Interviewer: The target is the VapC9 PIN-like domain-containing protein from a Thermoprotei archaeon: MLICIYSLMDKKIILIDLSFLITAITNKIDINYWLRREYGKNYELVILRDSIEELENISKKNKSKIRKVFKLIEKFIETHCRIENYNSKYEPVDMKIIEYAKKHRCIVATNDKYLARILVSEKIPVIFINIKKRKIEFAYSD

The starting design is a 64-residue minibinder: QPNSSESILASMIRVAARQVRNGELSPDELRRMKKYVRRQIRSYFKGRNKRRQREFLRRLDRIS

The two are predicted to dock like this:
Amino acid sequence: MLICIYSLMDKKIILIDLSFLITAITNKIDINYWLRREYGKNYELVILRDSIEELENISKKNKSKIRKVFKLIEKFIETHCRIENYNSKYEPVDMKIIEYAKKHRCIVATNDKYLARILVSEKIPVIFINIKKRKIEFAYSD
Amino acid sequence: QPNSSESILASMIRVAARQVRNGELSPDELRRMKKYVRRQIRSYFKGRNKRRQREFLRRLDRIS
């Protein structure tokens, strides 16, 4: 008897940090193209409210050249991401990312090498933009 | 869970120490990893609980 596995499938939660979005958009690499090749439609892009606040703070400090990229990032978030309001008293954004990913069994999308090293060491799956190959790749332990 | 944040800081230090012991970090990479973790420690405490902050910074600085 074949059990209906389609009703048991959970979407992959992909928790995006700001470095991943900045890298992908500035290099014109299509995030959803690569994720669809890997997961079909069985994924959800999630970003923490804290990461959006970080973007806003950076945008306020930078005047002209980066503003177009920031608007594209904001449009991407609005169009493609679920915004998660994750409360954790006094945690830096990266610490919230680690905690959230452990709790919700996320894949983390980041181009921050030191965050990625910590995540991989904690057995959290990590994907990143490979600029040279112009694609999304999994990070593994060194 | 309300107390997990310090365990994350401890984990960051432990990861750095393990990667040094395993030869996975060059001296320059270690310096940059320490800079990254130091930023997390300082951002978490934000001038509160300076004794605790110094304890974490000392643990980090001992990694060689």
């Amino acid at each position: 008897m074949l059990i209906c596995i389609y009703s048991l499938m959970d979407k992959k939660i992909i928790l995006i940090d700001l470095s991943f979005l900045i890298t992908a958009i500035t290099n014109k690499i299509d995030i959803n193209y690569w994720l669809r090749r890997e997961y079909g439609k069985n994924y959800e892009l999630v970003i923490l409210r804290d990461s959006i606040e970080e973007l806003e703070n950076i945008s306020k400090k930078n005047k002209s050249k980066i503003r177009k990229v920031f608007k594209l990032i904001e449009k991407f978030i609005e169009t493609h991401c679920r915004i998660e309001n994750y409360n954790s008293k006094y945690e830096p954004v990266d610490m919230k990312i680690i905690e959230y990913a452990k709790k919700h069994r996320c894949i983390v999308a980041t181009n921050d090498k030191y965050l990625a090293r910590i995540l991989v060491s904690e057995k959290i799956p990590v994907i990143f933009i490979n600029i040279k190959k112009r694609k999304i790749e999994f990070a593994y332990s060194d | 869970q309300p107390n997990s944040s310090e365990s994350i800081l401890a984990s960051m230090i432990r990861v750095a120490a393990r990667q040094v012991r395993n030869g996975e970090l060059s001296p320059d990479e270690l310096r940059r990893m320490k800079k990254y973790v130091r930023r997390q420690i300082r951002s978490y405490f934000k001038g509160r609980n300076k004794r605790r902050q110094r304890e974490f910074l000392r643990r980090l600085d001992r990694i060689s």

How does it sit?

Designer: Two binder helices cover a mostly helical patch of the target, from Tyr90 to Glu122. On the first, Ile8 and Leu9 lie against target Met95, while Met12 and Val15 meet Ile118. On the second, Met33 and Tyr36 touch target Tyr114 and Ile118, and Tyr44 reaches the loop around Pro92. Every structure and outcome here is computed, not measured.

Interviewer: What happens in the trial of S4R+S5H+Q19W?

Designer: It comes out far behind the starting design in the prediction. Arg4 replaces a hydrogen bond to target Glu99 with a salt bridge. His5 and Trp19 still touch target Glu91 and Arg117, respectively, but without the old hydrogen bonds, and binder Met33 leaves Ile118. Those losses may outweigh the new charge pair.

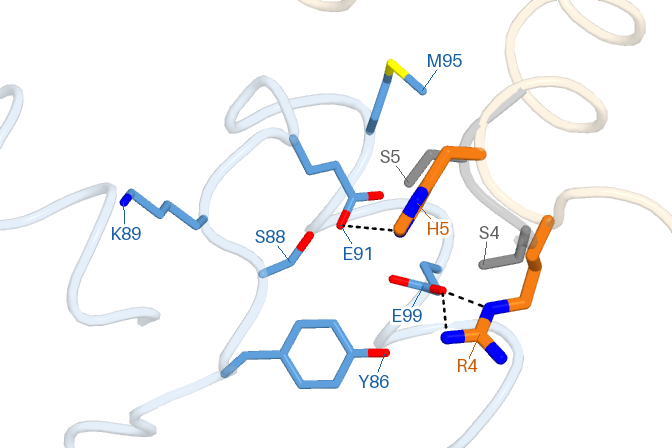
S4R and S5H near target Glu91, Met95 and Glu99, with old side chains gray, new ones orange and target residues blue. These views use one predicted model apiece and draw its polar contacts as dashes; the text counts only contacts that most of the models share.

Interviewer: And I8F?

Designer: That is expected to be a much weaker binder. Phe8 keeps the contacts with target Met95 and Glu99 and adds Tyr90. Binder Lys46 and Arg48 gain salt bridges to Glu91, but Ser5 loses its hydrogen bond there, as does Arg18 with target Ser121. The larger ring may disturb how the helix sits.

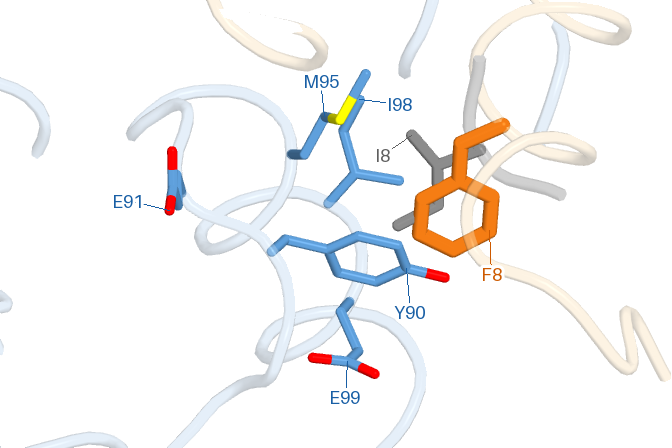
I8F beside target Tyr90, Met95 and Glu99.

Interviewer: How does Y36E fare?

Designer: It falls far behind in the prediction, with no reliable placement on the target. Tyr36 hydrogen-bonds to target Asp94 and rests against Tyr114, Leu115 and Ile118. Glutamate removes the ring and would bring negative charge near Asp94, both plausible costs.

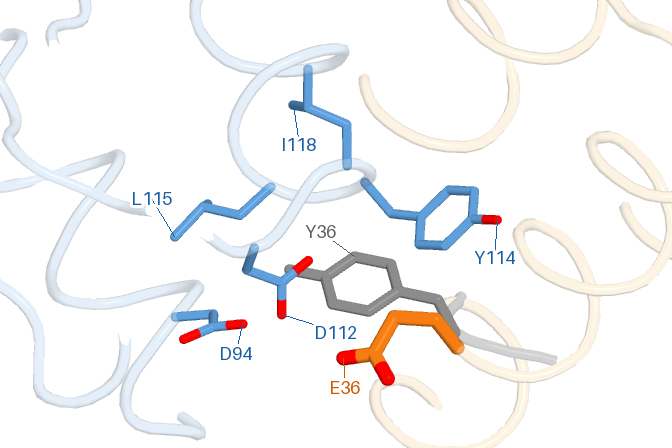
Y36E overlaid on the earlier pose, near target Asp94, Tyr114, Leu115 and Ile118.

Interviewer: What about Y44R?

Designer: A weaker binder is expected. Arg44 retains target Pro92 and Met95 but gives up Tyr90 and Glu91, and binder Ser5 loses its hydrogen bond to Glu91. A broad ring seems to cover this loop better than a flexible, charged chain.

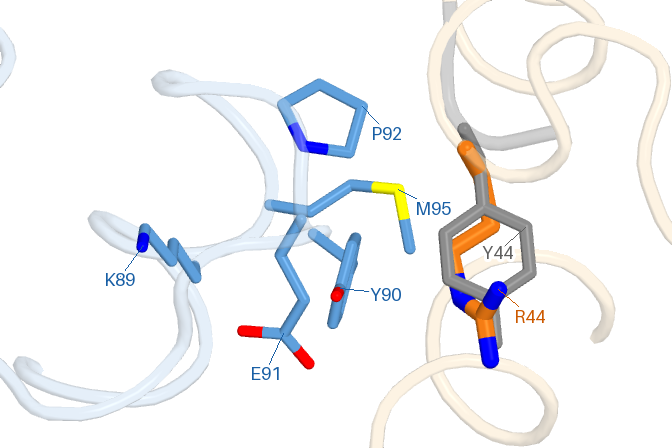
Y44R beside target Tyr90, Glu91, Pro92 and Met95.

Interviewer: Take L9F+Y36K+R48Q.

Designer: This comes out far behind, and the prediction cannot settle on a binding arrangement. The original residues touch target Met95, the patch around Tyr114, and Tyr90, respectively. Losing Tyr36 is a likely cause, though the other mutations may contribute.

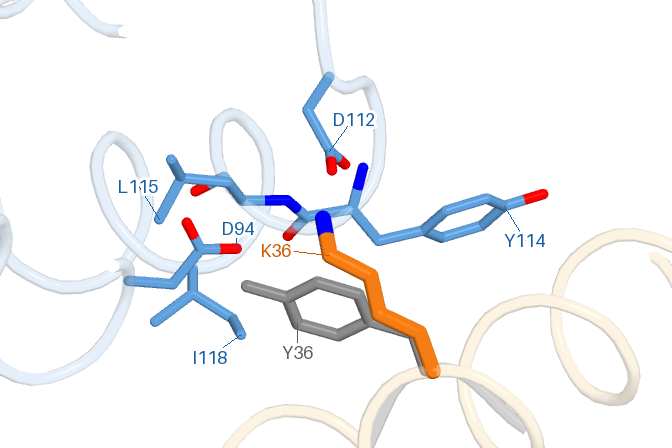
Y36K overlaid on the earlier pose, near target Asp94, Tyr114 and Ile118.

Interviewer: What does M12L do?

Designer: It is expected to bind more weakly, although leucine touches target Ile118 as methionine does. Backbone hydrogen bonds appear between binder residues 4, 5 and 8 and target Tyr90, while Ser5 leaves Glu91 and Arg48 leaves Tyr90. Perhaps the branched side chain seats the helix differently.

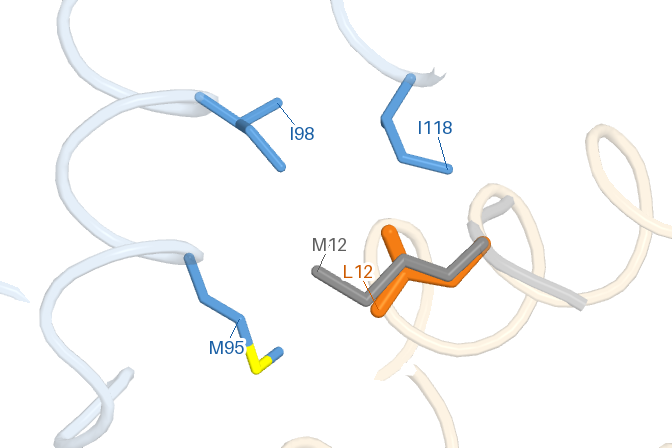
M12L near target Met95, Ile98 and Ile118.

Interviewer: And Q1N+R18K+R32V?

Designer: The prediction puts it behind. Position 1 has no lasting contact either way, and Val32 still meets target Tyr114. The shorter Lys18 loses arginine's hydrogen bond to target Ser121, and binder Arg48 leaves Tyr90. The missing bond may matter, but this trial doesn't isolate it.

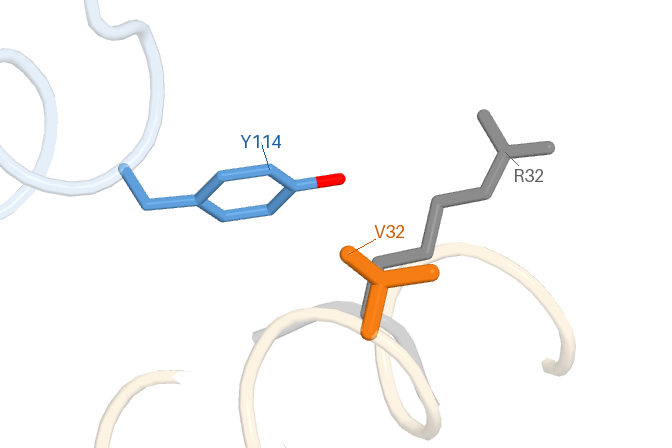
R32V beside target Tyr114.

Interviewer: How about L9I?

Designer: It comes out about level in the prediction. Ile9 lies against target Met95 as leucine does, and binder Met12 now touches it too. Either hydrophobic shape seems to serve, and the parent sequence keeps leucine.

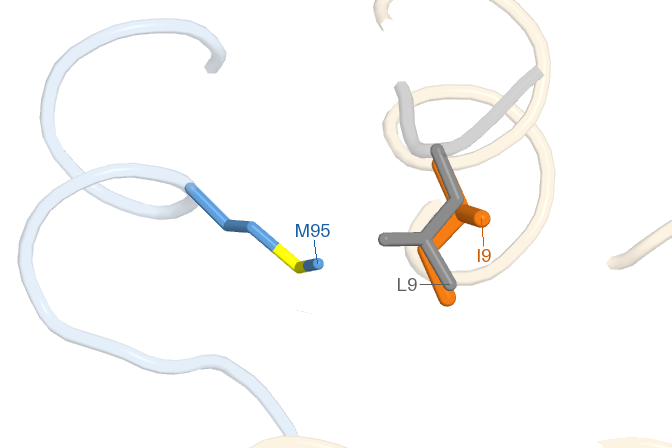
L9I beside target Met95.

Interviewer: What comes of S5T+L9A+V15T?

Designer: It is expected to be a weaker binder. Thr15 keeps valine's contacts with target Ile118 and Ser121 and adds a hydrogen bond to the serine. But Thr5 loses target Glu91, and both it and the small Ala9 only graze Met95. Binder Met12 gains contact with Met95, apparently without making up the difference.

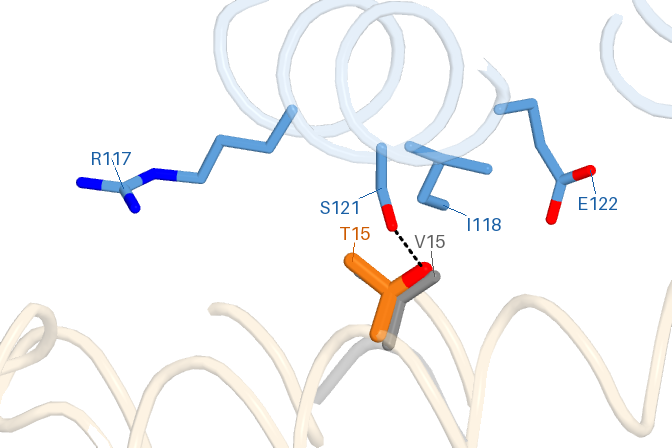
V15T near target Ile118 and Ser121.

Interviewer: And I8F+E29G+R32F?

Designer: Far behind in the prediction, with no dependable docking. The mutations remove the Glu29 salt bridge to target Arg117 and alter the residues facing Met95 and Tyr114. I8F is costly alone, and glycine may also loosen the second helix.

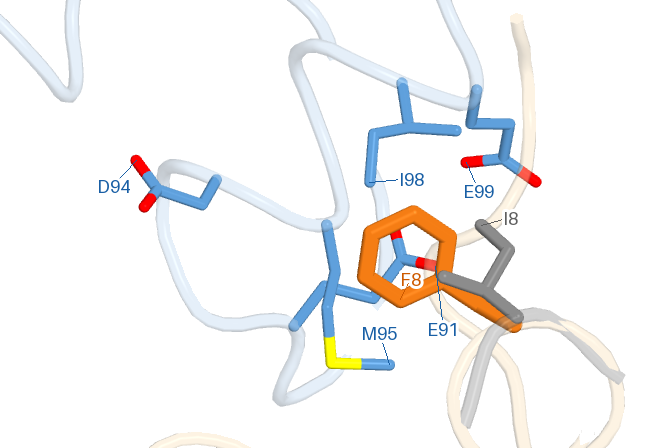
I8F overlaid on the earlier pose, near target Met95, Ile98 and Glu99.

Interviewer: What about S4Y+R18T+E29W?

Designer: A much weaker binder is expected, and it shifts on the target. Tyr4 and Thr18 lose the hydrogen bonds to target Glu99 and Ser121. Trp29 trades the Arg117 salt bridge for contact with Tyr114. Binder Val15 also leaves Ser121, and Gln19 loses its bond to Arg117. Together, these polar links may help position the helices.

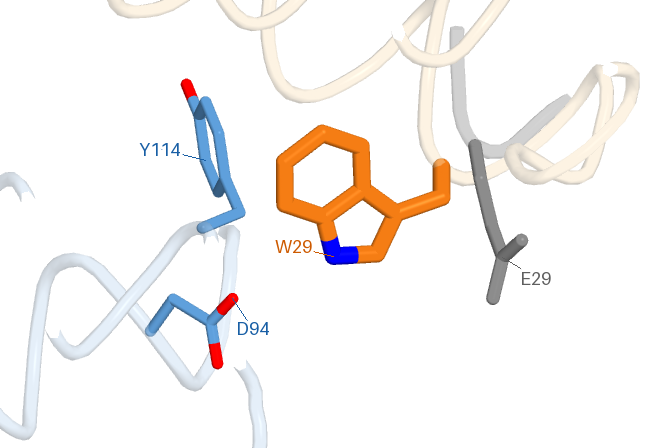
E29W near target Asp94 and Tyr114, with the old binder overlaid on the new pose.

Interviewer: How does S43G do?

Designer: It comes out ahead in the prediction and becomes the parent sequence. Ser43, on the second helix, rests on target Pro92, whereas glycine only brushes Pro92 and Tyr90. Binder Tyr44 and Arg48 also lose Tyr90. The contacts don't explain the gain, though removing the side chain might ease crowding.

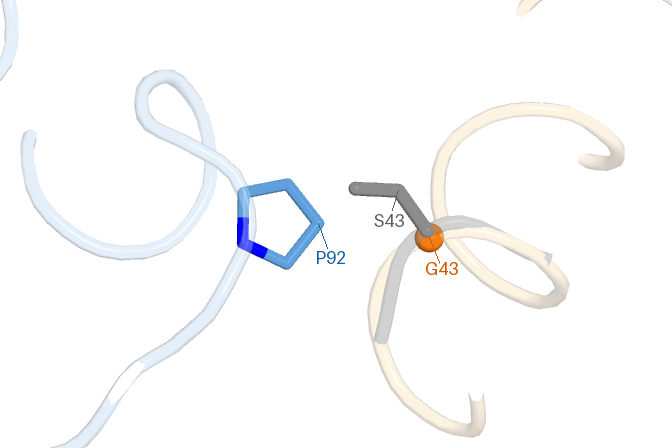
S43G beside target Pro92.

Interviewer: On that background, S4R+S11Y+Y36I?

Designer: It is expected to be far weaker, and no trustworthy pose emerges. In the parent sequence, Ser4 only skims target Glu99, Ser11 hydrogen-bonds to Glu122, and Tyr36 bonds to Asp94. Isoleucine is hydrophobic but lacks tyrosine's reach and hydroxyl, which may matter, although the mutations can't be separated.

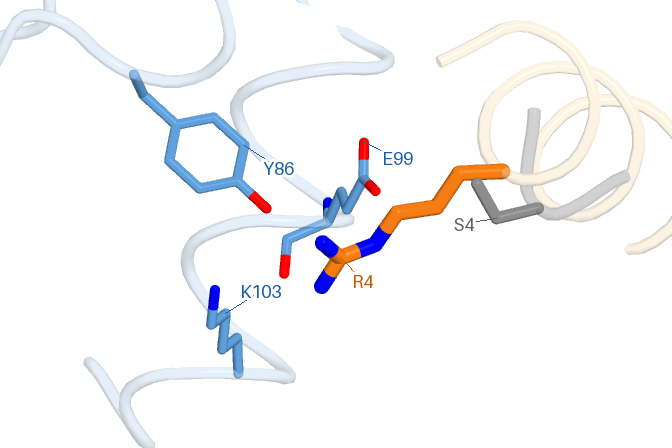
S4R overlaid on the earlier pose, near target Tyr86, Glu99 and Lys103.

Interviewer: And M33F?

Designer: The prediction is about even, so it isn't kept. Phe33 meets target Tyr114 and Ile118, as methionine does. Binder Val15 loses Ser121, Leu25 loses Arg117, and the Glu29 salt bridge to Arg117 goes. The ring seems to fit without a net benefit.

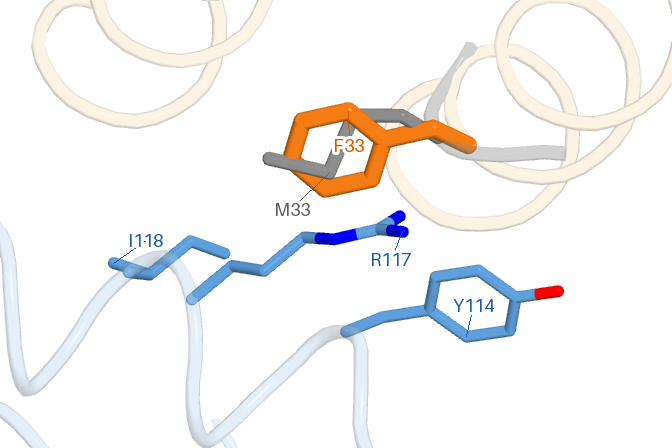
M33F near target Tyr114, Arg117 and Ile118.

Interviewer: What does Y44V give?

Designer: A design that comes out behind in the prediction. Tyr44 touches target Glu91 and Met95 in the parent sequence, but valine reaches only Met95, and binder Leu25 loses Arg117. As with arginine, reduced coverage of the loop may be the cost.

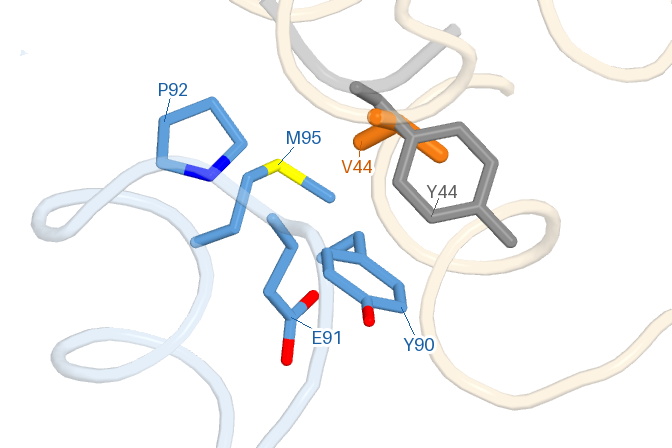
Y44V near target Glu91, Pro92 and Met95.

Interviewer: And S11I+V20N+M33F?

Designer: This is expected to be a stronger binder and becomes the parent sequence. Ile11 lies against target Glu122 in place of serine's hydrogen bond. Phe33 touches target Arg117 as well as Tyr114 and Ile118, while the Glu29 salt bridge disappears. Position 20 makes no lasting contact before or after. Since M33F alone is neutral, the gain presumably needs one or both of the other mutations.

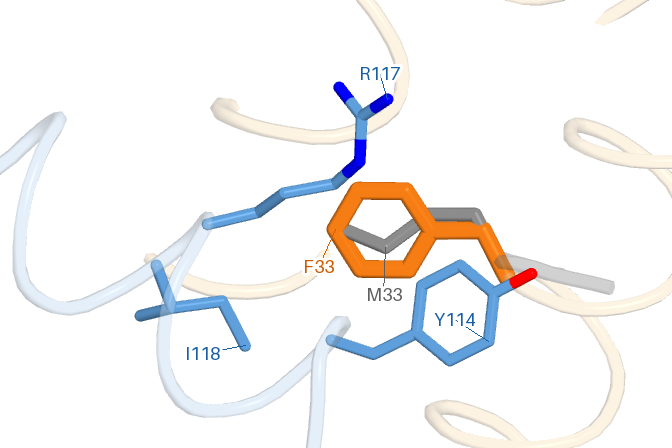
M33F, in the combination S11I+V20N+M33F, near target Tyr114, Arg117 and Ile118.

Interviewer: Which design is best overall?

Designer: The one carrying S11I+V20N+M33F+S43G, which comes out ahead of the start with a confidently predicted interface. Its sequence is: QPNSSESILAIMIRVAARQNRNGELSPDELRRFKKYVRRQIRGYFKGRNKRRQREFLRRLDRIS

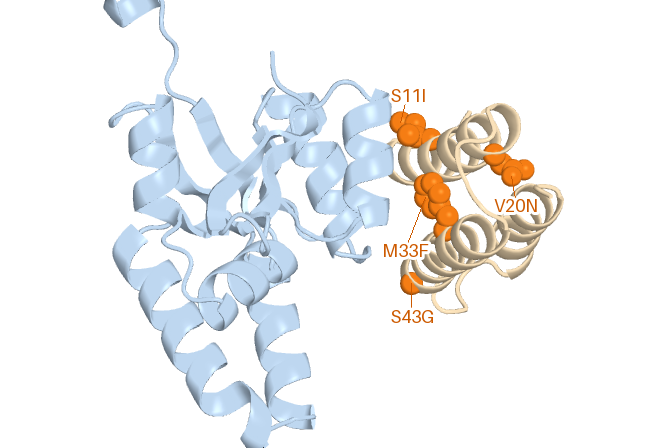
The final complex, with the target pale blue, the binder pale orange and the side chains changed by S11I+V20N+M33F+S43G as orange spheres.

Interviewer: What does this target want from a binder?

Designer: The predictions favor hydrophobic cover over target Met95, Tyr114 and Ile118. On the binder, that means isoleucine at 8, leucine or isoleucine at 9, methionine at 12, and methionine or phenylalanine at 33, with Val15 alongside. They favor tyrosine at 36, where it also bonds to target Asp94, and at 44, against the Pro92 loop, with glycine next door at 43.

Around that core, the best design keeps hydrogen bonds from binder Ser4, Ser5, Arg18 and Gln19 to target Glu99, Glu91, Ser121 and Arg117, respectively. Binder Ile11 and Arg14 meet target Glu122, the arginine through a salt bridge. Support for these choices is less direct, as none is varied alone.

The predictions argue against replacing either tyrosine, phenylalanine at 8 and leucine at 12. They also warn against judging a mutation by the contacts it adds, since new salt bridges and hydrogen bonds appear in designs expected to bind more weakly.